Interviewer: The target is a bacterial EthD family reductase: MIQVSVMYANTPGARFDFDYYNGPHVDLVRRTLEPAGLVELRNLKGIGGGEPGSEPPYLVIGLLTFNTMEDIPNYTDLQPIIQVNEVMP

The starting nanobody, numbered sequentially, is: QVQLVESGGGLVQPRGSLRLSCAASGFTGSPLAVSWYRQAPGKEREMVSTIIIPLGFINYSDSVKGRFTISRDNAKNTVYLHMNSLKPEDTAVYYCNAEYPDENPWGQGTQVTVSS

A model of the two together, with the target as the first chain:
Amino acid sequence: MIQVSVMYANTPGARFDFDYYNGPHVDLVRRTLEPAGLVELRNLKGIGGGEPGSEPPYLVIGLLTFNTMEDIPNYTDLQPIIQVNEVMP
Amino acid sequence: QVQLVESGGGLVQPRGSLRLSCAASGFTGSPLAVSWYRQAPGKEREMVSTIIIPLGFINYSDSVKGRFTISRDNAKNTVYLHMNSLKPEDTAVYYCNAEYPDENPWGQGTQVTVSS
């Protein structure tokens, strides 16, 4: 099982519409990606860093689960930060 | 505020080709998704193609599959719609729509006319 982490960095002045991202954007992603093998989608909203009171390093982390690496297109976009992971049993 | 400008429309013969461009300005990051829609006179607007960024997942409406291709040039902040094997039924105003982290702008539209 393969999980793609999509991470949007918390940079100075960054603005992010979390309600849109976790609502209408999710709807678009599901319509587009479920036919392409998407098993699960979960969005995480950053609320803090490792130090108490610190800002989160990422505003949002999206987790997209696929059964196999073959369901994931070749990707060359330079933003956001993307990591492809194997889910450990 | 992001502004989207479509270009590349025009009059073309059946079975011809056009490349539409949707150029973005006013934002330095990547969009979350870019979609092309079209609207013929007296018809409702319909989705043509969507690219989900960052992963590059692409969807096409059944009416354009195999004939149209969406692509992106990150360096130019531009998304293209490559239209081949054009039919009179493809005649419409084509609009791009982009999702950004905090706004969802539309372009002004570009006319595509395929002579019958």
């Amino acid at each position: 099982m393969i999980q793609v982490s999509v991470m949007y960095a918390n940079t100075p002045g960054a603005r992010f519409d979390f309600d849109y991202y976790n609502g209408p954007h999710v709807d678009l992603v599901r319509r587009t990606l479920e036919p392409a093998g998407l098993v699960e989608l979960r969005n995480l909203k950053g609320i803090g860093g490792g130090e108490p009171g610190s800002e989160p390093p990422y505003l949002v982390i999206g987790l997209l689960t696929f059964n196999t690496m073959e369901d994931i297109p070749n990707y060359t976009d330079l933003q956001p930060i993307i990591q492809v992971n194997e889910v450990m049993p | 505020q992001v502004q989207l400008v479509e270009s590349g429309g025009g009059l073309v013969q059946p079975r011809g080709s056009l490349r539409l461009s949707c150029a973005a300005s006013g934002f330095t990051g990547s969009p979350l998704a870019v979609s092309w829609y079209r609207q013929a006179p007296g018809k409702e607007r319909e989705m043509v193609s969507t690219i989900i960024i960052p992963l590059g997942f692409i969807n096409y409406s059944d009416s354009v599959k195999g004939r149209f291709t969406i692509s992106r040039d990150n360096a130019k902040n531009t998304v293209y719609l490559h239209m081949n094997s054009l039919k009179p039924e493809d005649t419409a105003v084509y609009y791009c729509n982009a999702e950004y982290p905090d706004e969802n702008p539309w372009g002004q539209g570009t006319q595509v006319t395929v002579s019958s």

Designer: All structures and binding outcomes here are computed predictions, not measurements.

Interviewer: Does p.Leu32Trp, in the binder's CDR1, impair binding?

Designer: No, it improves predicted binding and is carried forward. Leucine rests against target Tyr8, Tyr21 and His25. Tryptophan keeps those contacts and reaches target Phe16, so its broad ring probably fills this aromatic patch better.

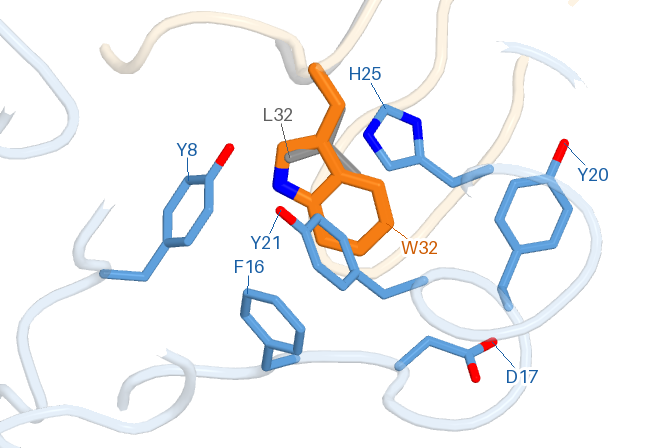
The p.Leu32Trp site, with the old side chain gray, the new one orange, and target residues including Tyr8, Phe16, Tyr21 and His25 blue. Each close-up shows one of several predicted models, with close polar atoms joined by dashes; some don't hold up in repeat predictions, and the text doesn't count them.

Interviewer: Is the CDR2 variant p.Phe57Leu worse at binding than the best design so far?

Designer: Yes, it is predicted to be far worse, so phenylalanine stays. Its ring touches target Leu33, Ala36, Phe66 and Pro73, whereas leucine loses Ala36 and Phe66. Being hydrophobic seems insufficient without the ring's reach.

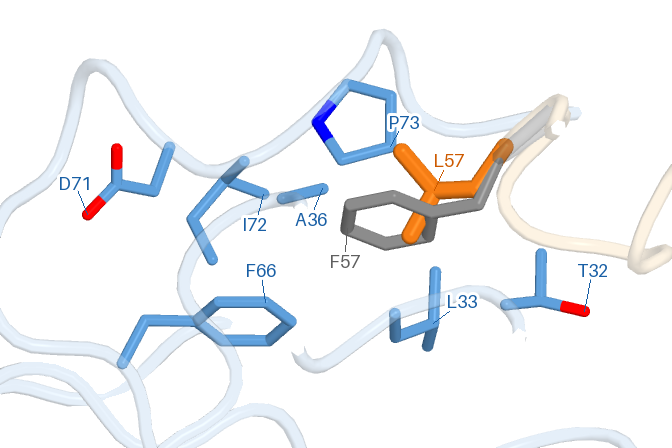
The p.Phe57Leu site with target Leu33, Ala36, Phe66 and Pro73.

Interviewer: In your opinion, does p.Pro54Lys in CDR2 push affinity up or down?

Designer: Sharply down in the prediction, so proline remains. It sits against target Val6 and Pro80, while the lysine variant cannot be placed reliably. A long, charged side chain may suit neither this nonpolar spot nor the loop's shape.

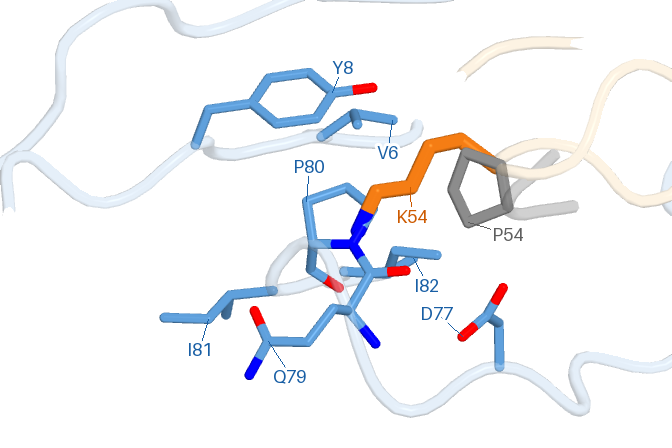
The p.Pro54Lys variant laid onto the earlier pose, with target Val6 and Pro80.

Interviewer: Does p.Pro101Leu in CDR3 leave affinity intact?

Designer: No, predicted affinity drops steeply, and the mutation is discarded. Proline leans on target Phe16 and forms a backbone-to-backbone hydrogen bond with target Asp17. With leucine the binding arrangement is uncertain, perhaps because proline's rigidity positions this loop.

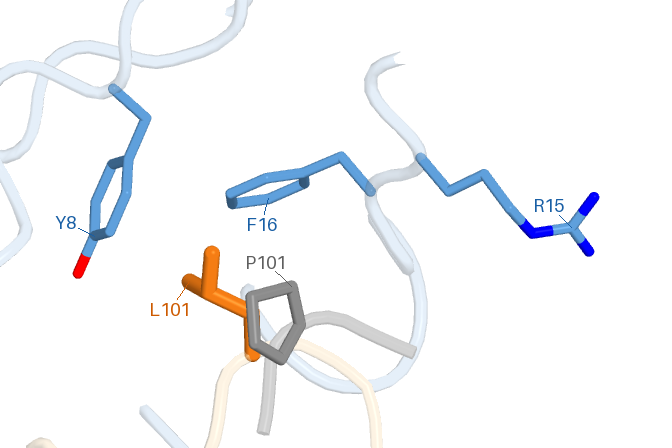
The p.Pro101Leu site with target Tyr8, Arg15 and Phe16.

Interviewer: Judge the CDR3 variant p.Glu99Asp: does binding drop?

Designer: Yes, modelled binding drops, so glutamate stays. Both acids hydrogen-bond to target Tyr20 and His25, but with aspartate, binder Trp32 trades target Tyr8, Phe16 and Tyr21 for Val6, Val29 and Leu64. Keeping those bonds with a shorter side chain may pull the binder out of position.

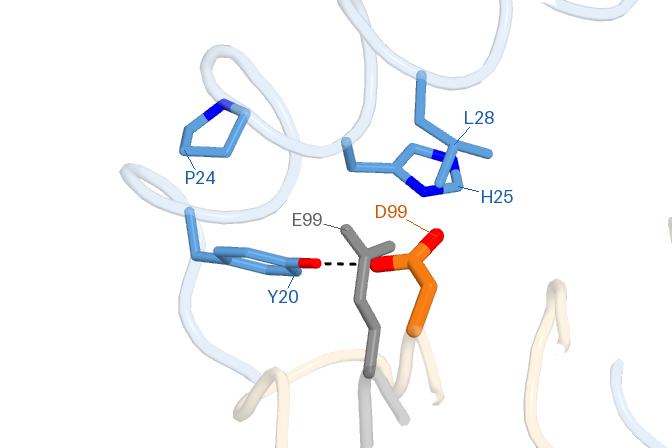
The p.Glu99Asp site with target Tyr20 and His25.

Interviewer: Does p.Asn104Val, also in CDR3, impair binding?

Designer: No, computed binding improves, and valine joins Trp32 in the best design so far. It gives up asparagine's hydrogen bond to target Tyr20 but still lies against that residue. A nonpolar neighbor may suit the ring better, since burying an amide costs favorable interactions with water.

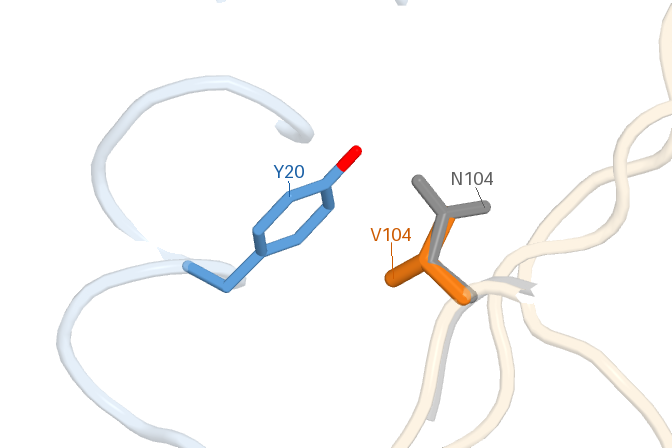
The p.Asn104Val site with target Tyr20.

Interviewer: Is the CDR3 variant p.Pro101Arg worse than the best design so far?

Designer: Yes, far worse by prediction, so proline is retained. Arginine still touches target Phe16, but the backbone bond to target Asp17 disappears, and binder Trp32 loses target Tyr8, Phe16 and Tyr21. As with leucine, removing proline may unsettle the loop.

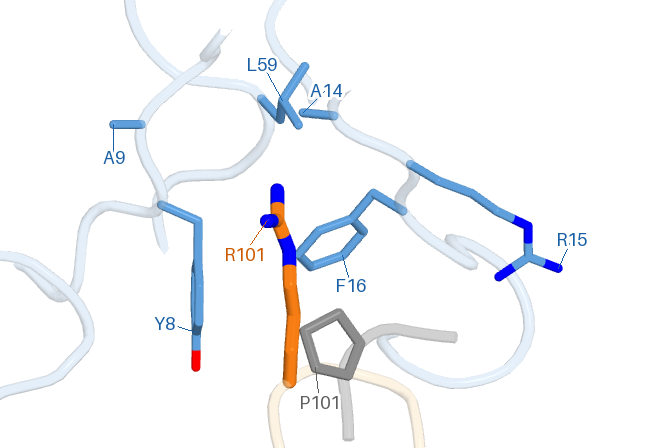
The p.Pro101Arg site with target Tyr8, Arg15 and Phe16.

Interviewer: Which way do you think p.Ile52Glu in CDR2 pushes affinity?

Designer: Up, by prediction, and it is carried forward. Isoleucine contacts target Leu28, Val29, Thr32 and Leu33, while glutamate keeps only Leu33. Elsewhere, binder Trp32, Ala33 and Leu55 gain target Tyr20, Leu28 and Ile72 respectively, and binder Pro54 loses target Val6. That resettling may help, but the local contacts don't explain why a charge is favored beside this largely nonpolar helix surface.

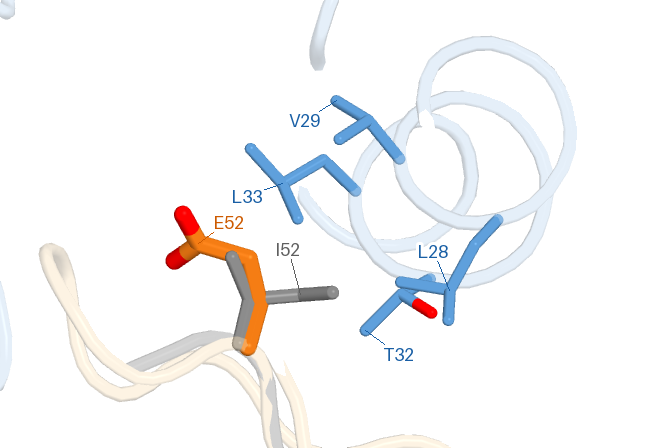
The p.Ile52Glu site with target Leu28, Val29, Thr32 and Leu33.

Interviewer: Does the CDR1 reversion p.Trp32Leu leave affinity intact?

Designer: No, expected affinity drops, so tryptophan stays. Leucine loses target Phe16 and Tyr20, again suggesting that the patch needs a large ring. Binder Arg72 also loses its salt bridge to target Asp77, although binder Tyr37 gains a hydrogen bond to target Arg31.

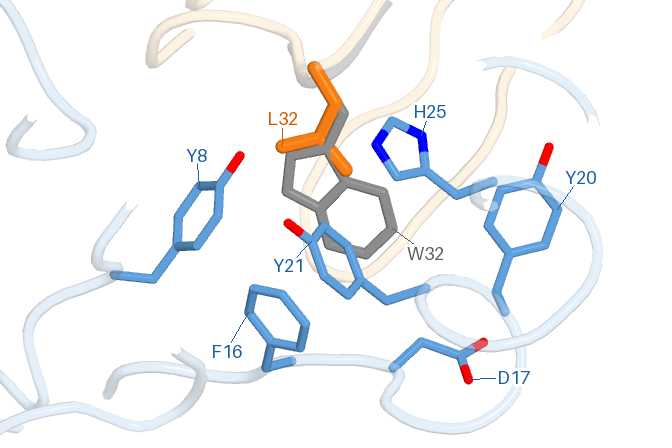
The p.Trp32Leu site with target Tyr8, Phe16, Tyr20 and Tyr21.

Interviewer: Judge p.Phe57Asp in CDR2: does binding drop?

Designer: Yes, predicted binding falls heavily, and phenylalanine remains. No dependable arrangement emerges for aspartate. A small, charged group is probably a poor substitute for a ring against nonpolar target Leu33, Ala36, Phe66 and Pro73.

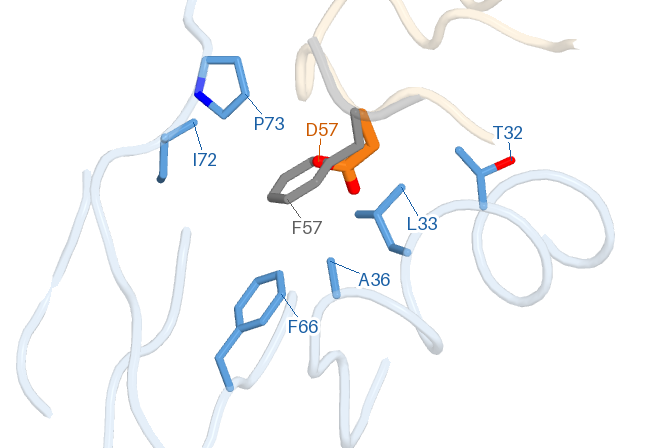
The p.Phe57Asp variant laid onto the earlier pose, with target Leu33, Ala36, Phe66 and Pro73.

Interviewer: Does p.Pro54Ser in CDR2 impair binding?

Designer: Yes, modelled binding is badly impaired, so serine is dropped. It preserves proline's contact with target Pro80, but neighboring contacts shift, and binder Ser30 loses its hydrogen bond to target Asp77. Together with the lysine result, this suggests that proline's hold on the backbone matters.

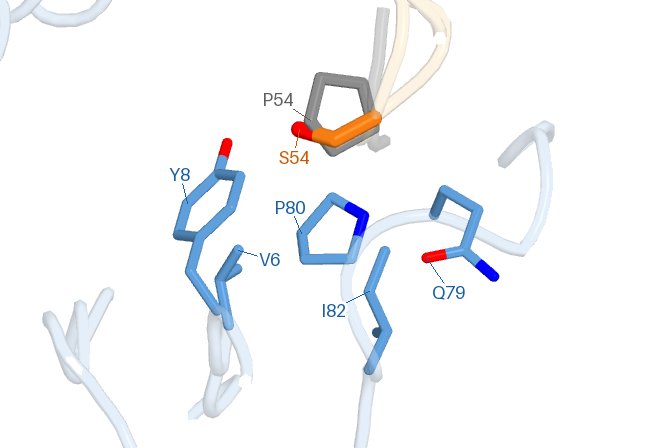
The p.Pro54Ser site with target Val6, Pro80 and Ile82.

Interviewer: Is the CDR3 variant p.Asp102Tyr worse than the best design so far?

Designer: No, they're predicted to be comparable, and aspartate stays. Tyrosine loses the salt bridge to target Arg15 but still rests against it. Either the bridge contributes little or the ring's contact compensates.

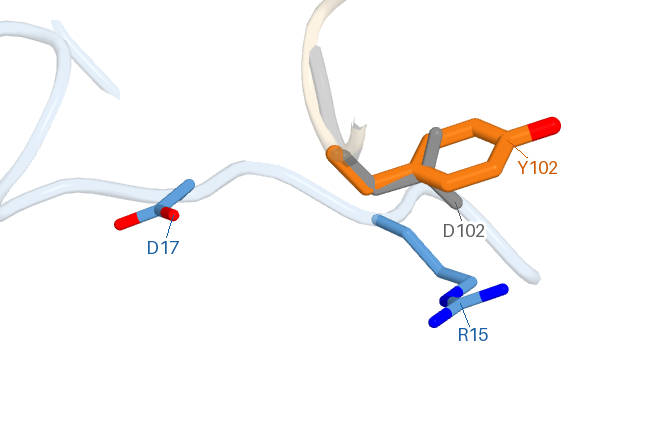
The p.Asp102Tyr site with target Arg15 and Asp17.

Interviewer: Would you say p.Ile53Arg in CDR2 moves affinity up or down?

Designer: Down, as computed, so isoleucine is kept. It only grazes target Tyr75, and arginine merely brushes target Gln79 and Pro80. The cost may be indirect, since binder Ser30, Trp32 and Leu55 lose their respective contacts with target Asp77, Tyr20 and Ile72.

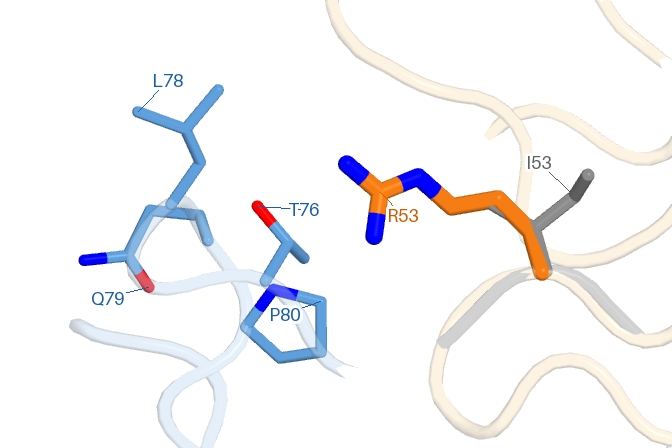
The p.Ile53Arg site with target Gln79 and Pro80.

Interviewer: Does p.Leu55Arg in CDR2 leave affinity intact?

Designer: No, predicted affinity plunges, and leucine stays. It nestles among target Val4, Val6, Ile72 and Ile82, whereas the arginine variant has no trustworthy placement. Burying a charge in that hydrophobic pocket is probably costly.

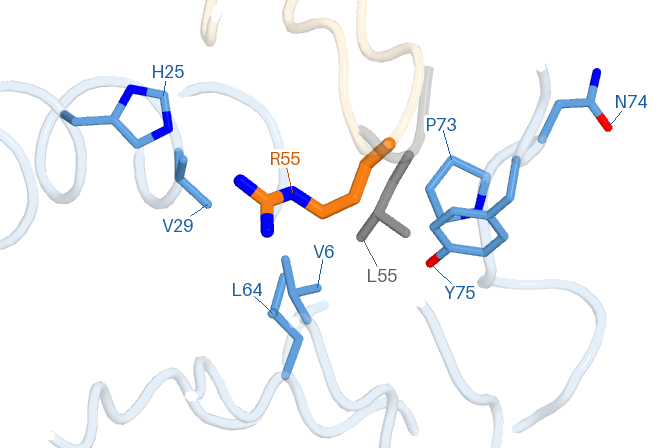
The p.Leu55Arg site with target Val6, Val29, Leu64 and Pro73.

Interviewer: Judge p.Trp32Phe in CDR1: does binding drop?

Designer: Yes, it is expected to drop, so tryptophan remains. Phenylalanine keeps target Tyr8, Phe16, Tyr21 and His25 but misses Tyr20, and binder Leu55 loses target Ile72. The smaller ring apparently covers the patch less well.

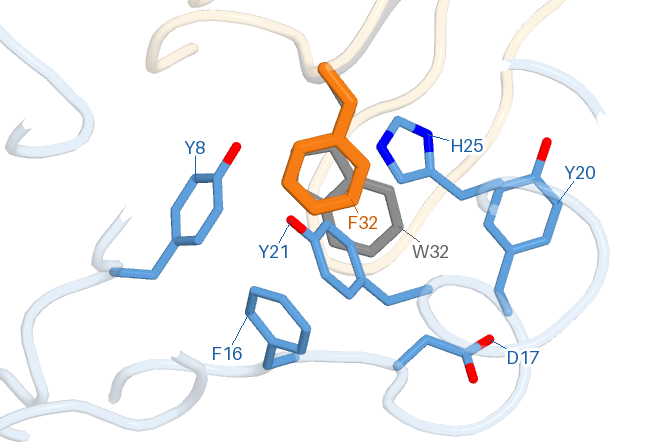
The p.Trp32Phe site with target Tyr8, Phe16, Tyr20 and His25.

Interviewer: Does p.Leu55Gly in CDR2 impair binding?

Designer: Yes, severely in the prediction, so it is not kept. Glycine has no side chain to replace leucine against target Val4, Val6, Ile72 and Ile82, and the complex cannot be modelled with confidence. Taken with arginine, this suggests that the pocket needs nonpolar bulk.

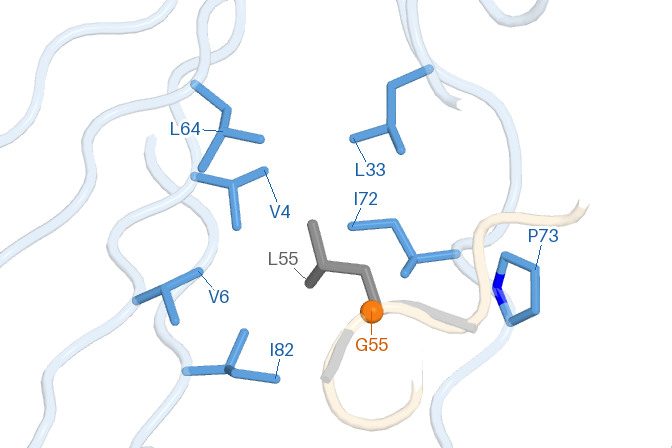
The p.Leu55Gly variant laid onto the earlier pose, with target Val4, Val6, Ile72 and Ile82.

Interviewer: Which design is best overall?

Designer: The one combining p.Leu32Trp, p.Ile52Glu and p.Asn104Val. It is predicted to bind far better than the start, with a confidently modelled interface.

Its sequence is: QVQLVESGGGLVQPRGSLRLSCAASGFTGSPWAVSWYRQAPGKEREMVSTIEIPLGFINYSDSVKGRFTISRDNAKNTVYLHMNSLKPEDTAVYYCNAEYPDEVPWGQGTQVTVSS

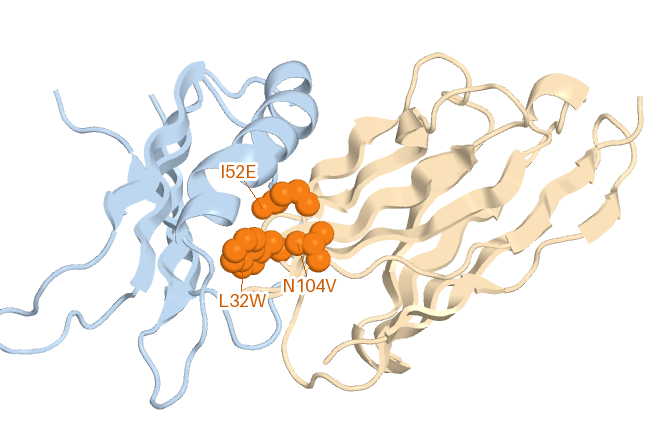
The final complex, with the target pale blue, the binder pale orange, and side chains differing from the start as orange spheres.

Interviewer: What does this target want from a binder?

Designer: The predictions favor well-filled aromatic and hydrophobic patches. Binder Trp32 covers target Tyr8, Phe16, Tyr20, Tyr21 and His25. Binder Leu55 fills the pocket at target Val4, Val6, Ile72 and Ile82, and binder Phe57 spans target Leu33, Ala36, Phe66 and Pro73.

Around these, they favor binder prolines at 54 and 101, probably for loop shape, Glu99 for its reach to target Tyr20 and His25, and a nonpolar valine at 104. Binder Glu52 is preferred to isoleucine for unclear reasons, while position 102 accepts aspartate or tyrosine.

They argue against smaller side chains at binder positions 32, 55, 57 and 99, charges at 55 or 57, arginine at 53, and replacing either proline.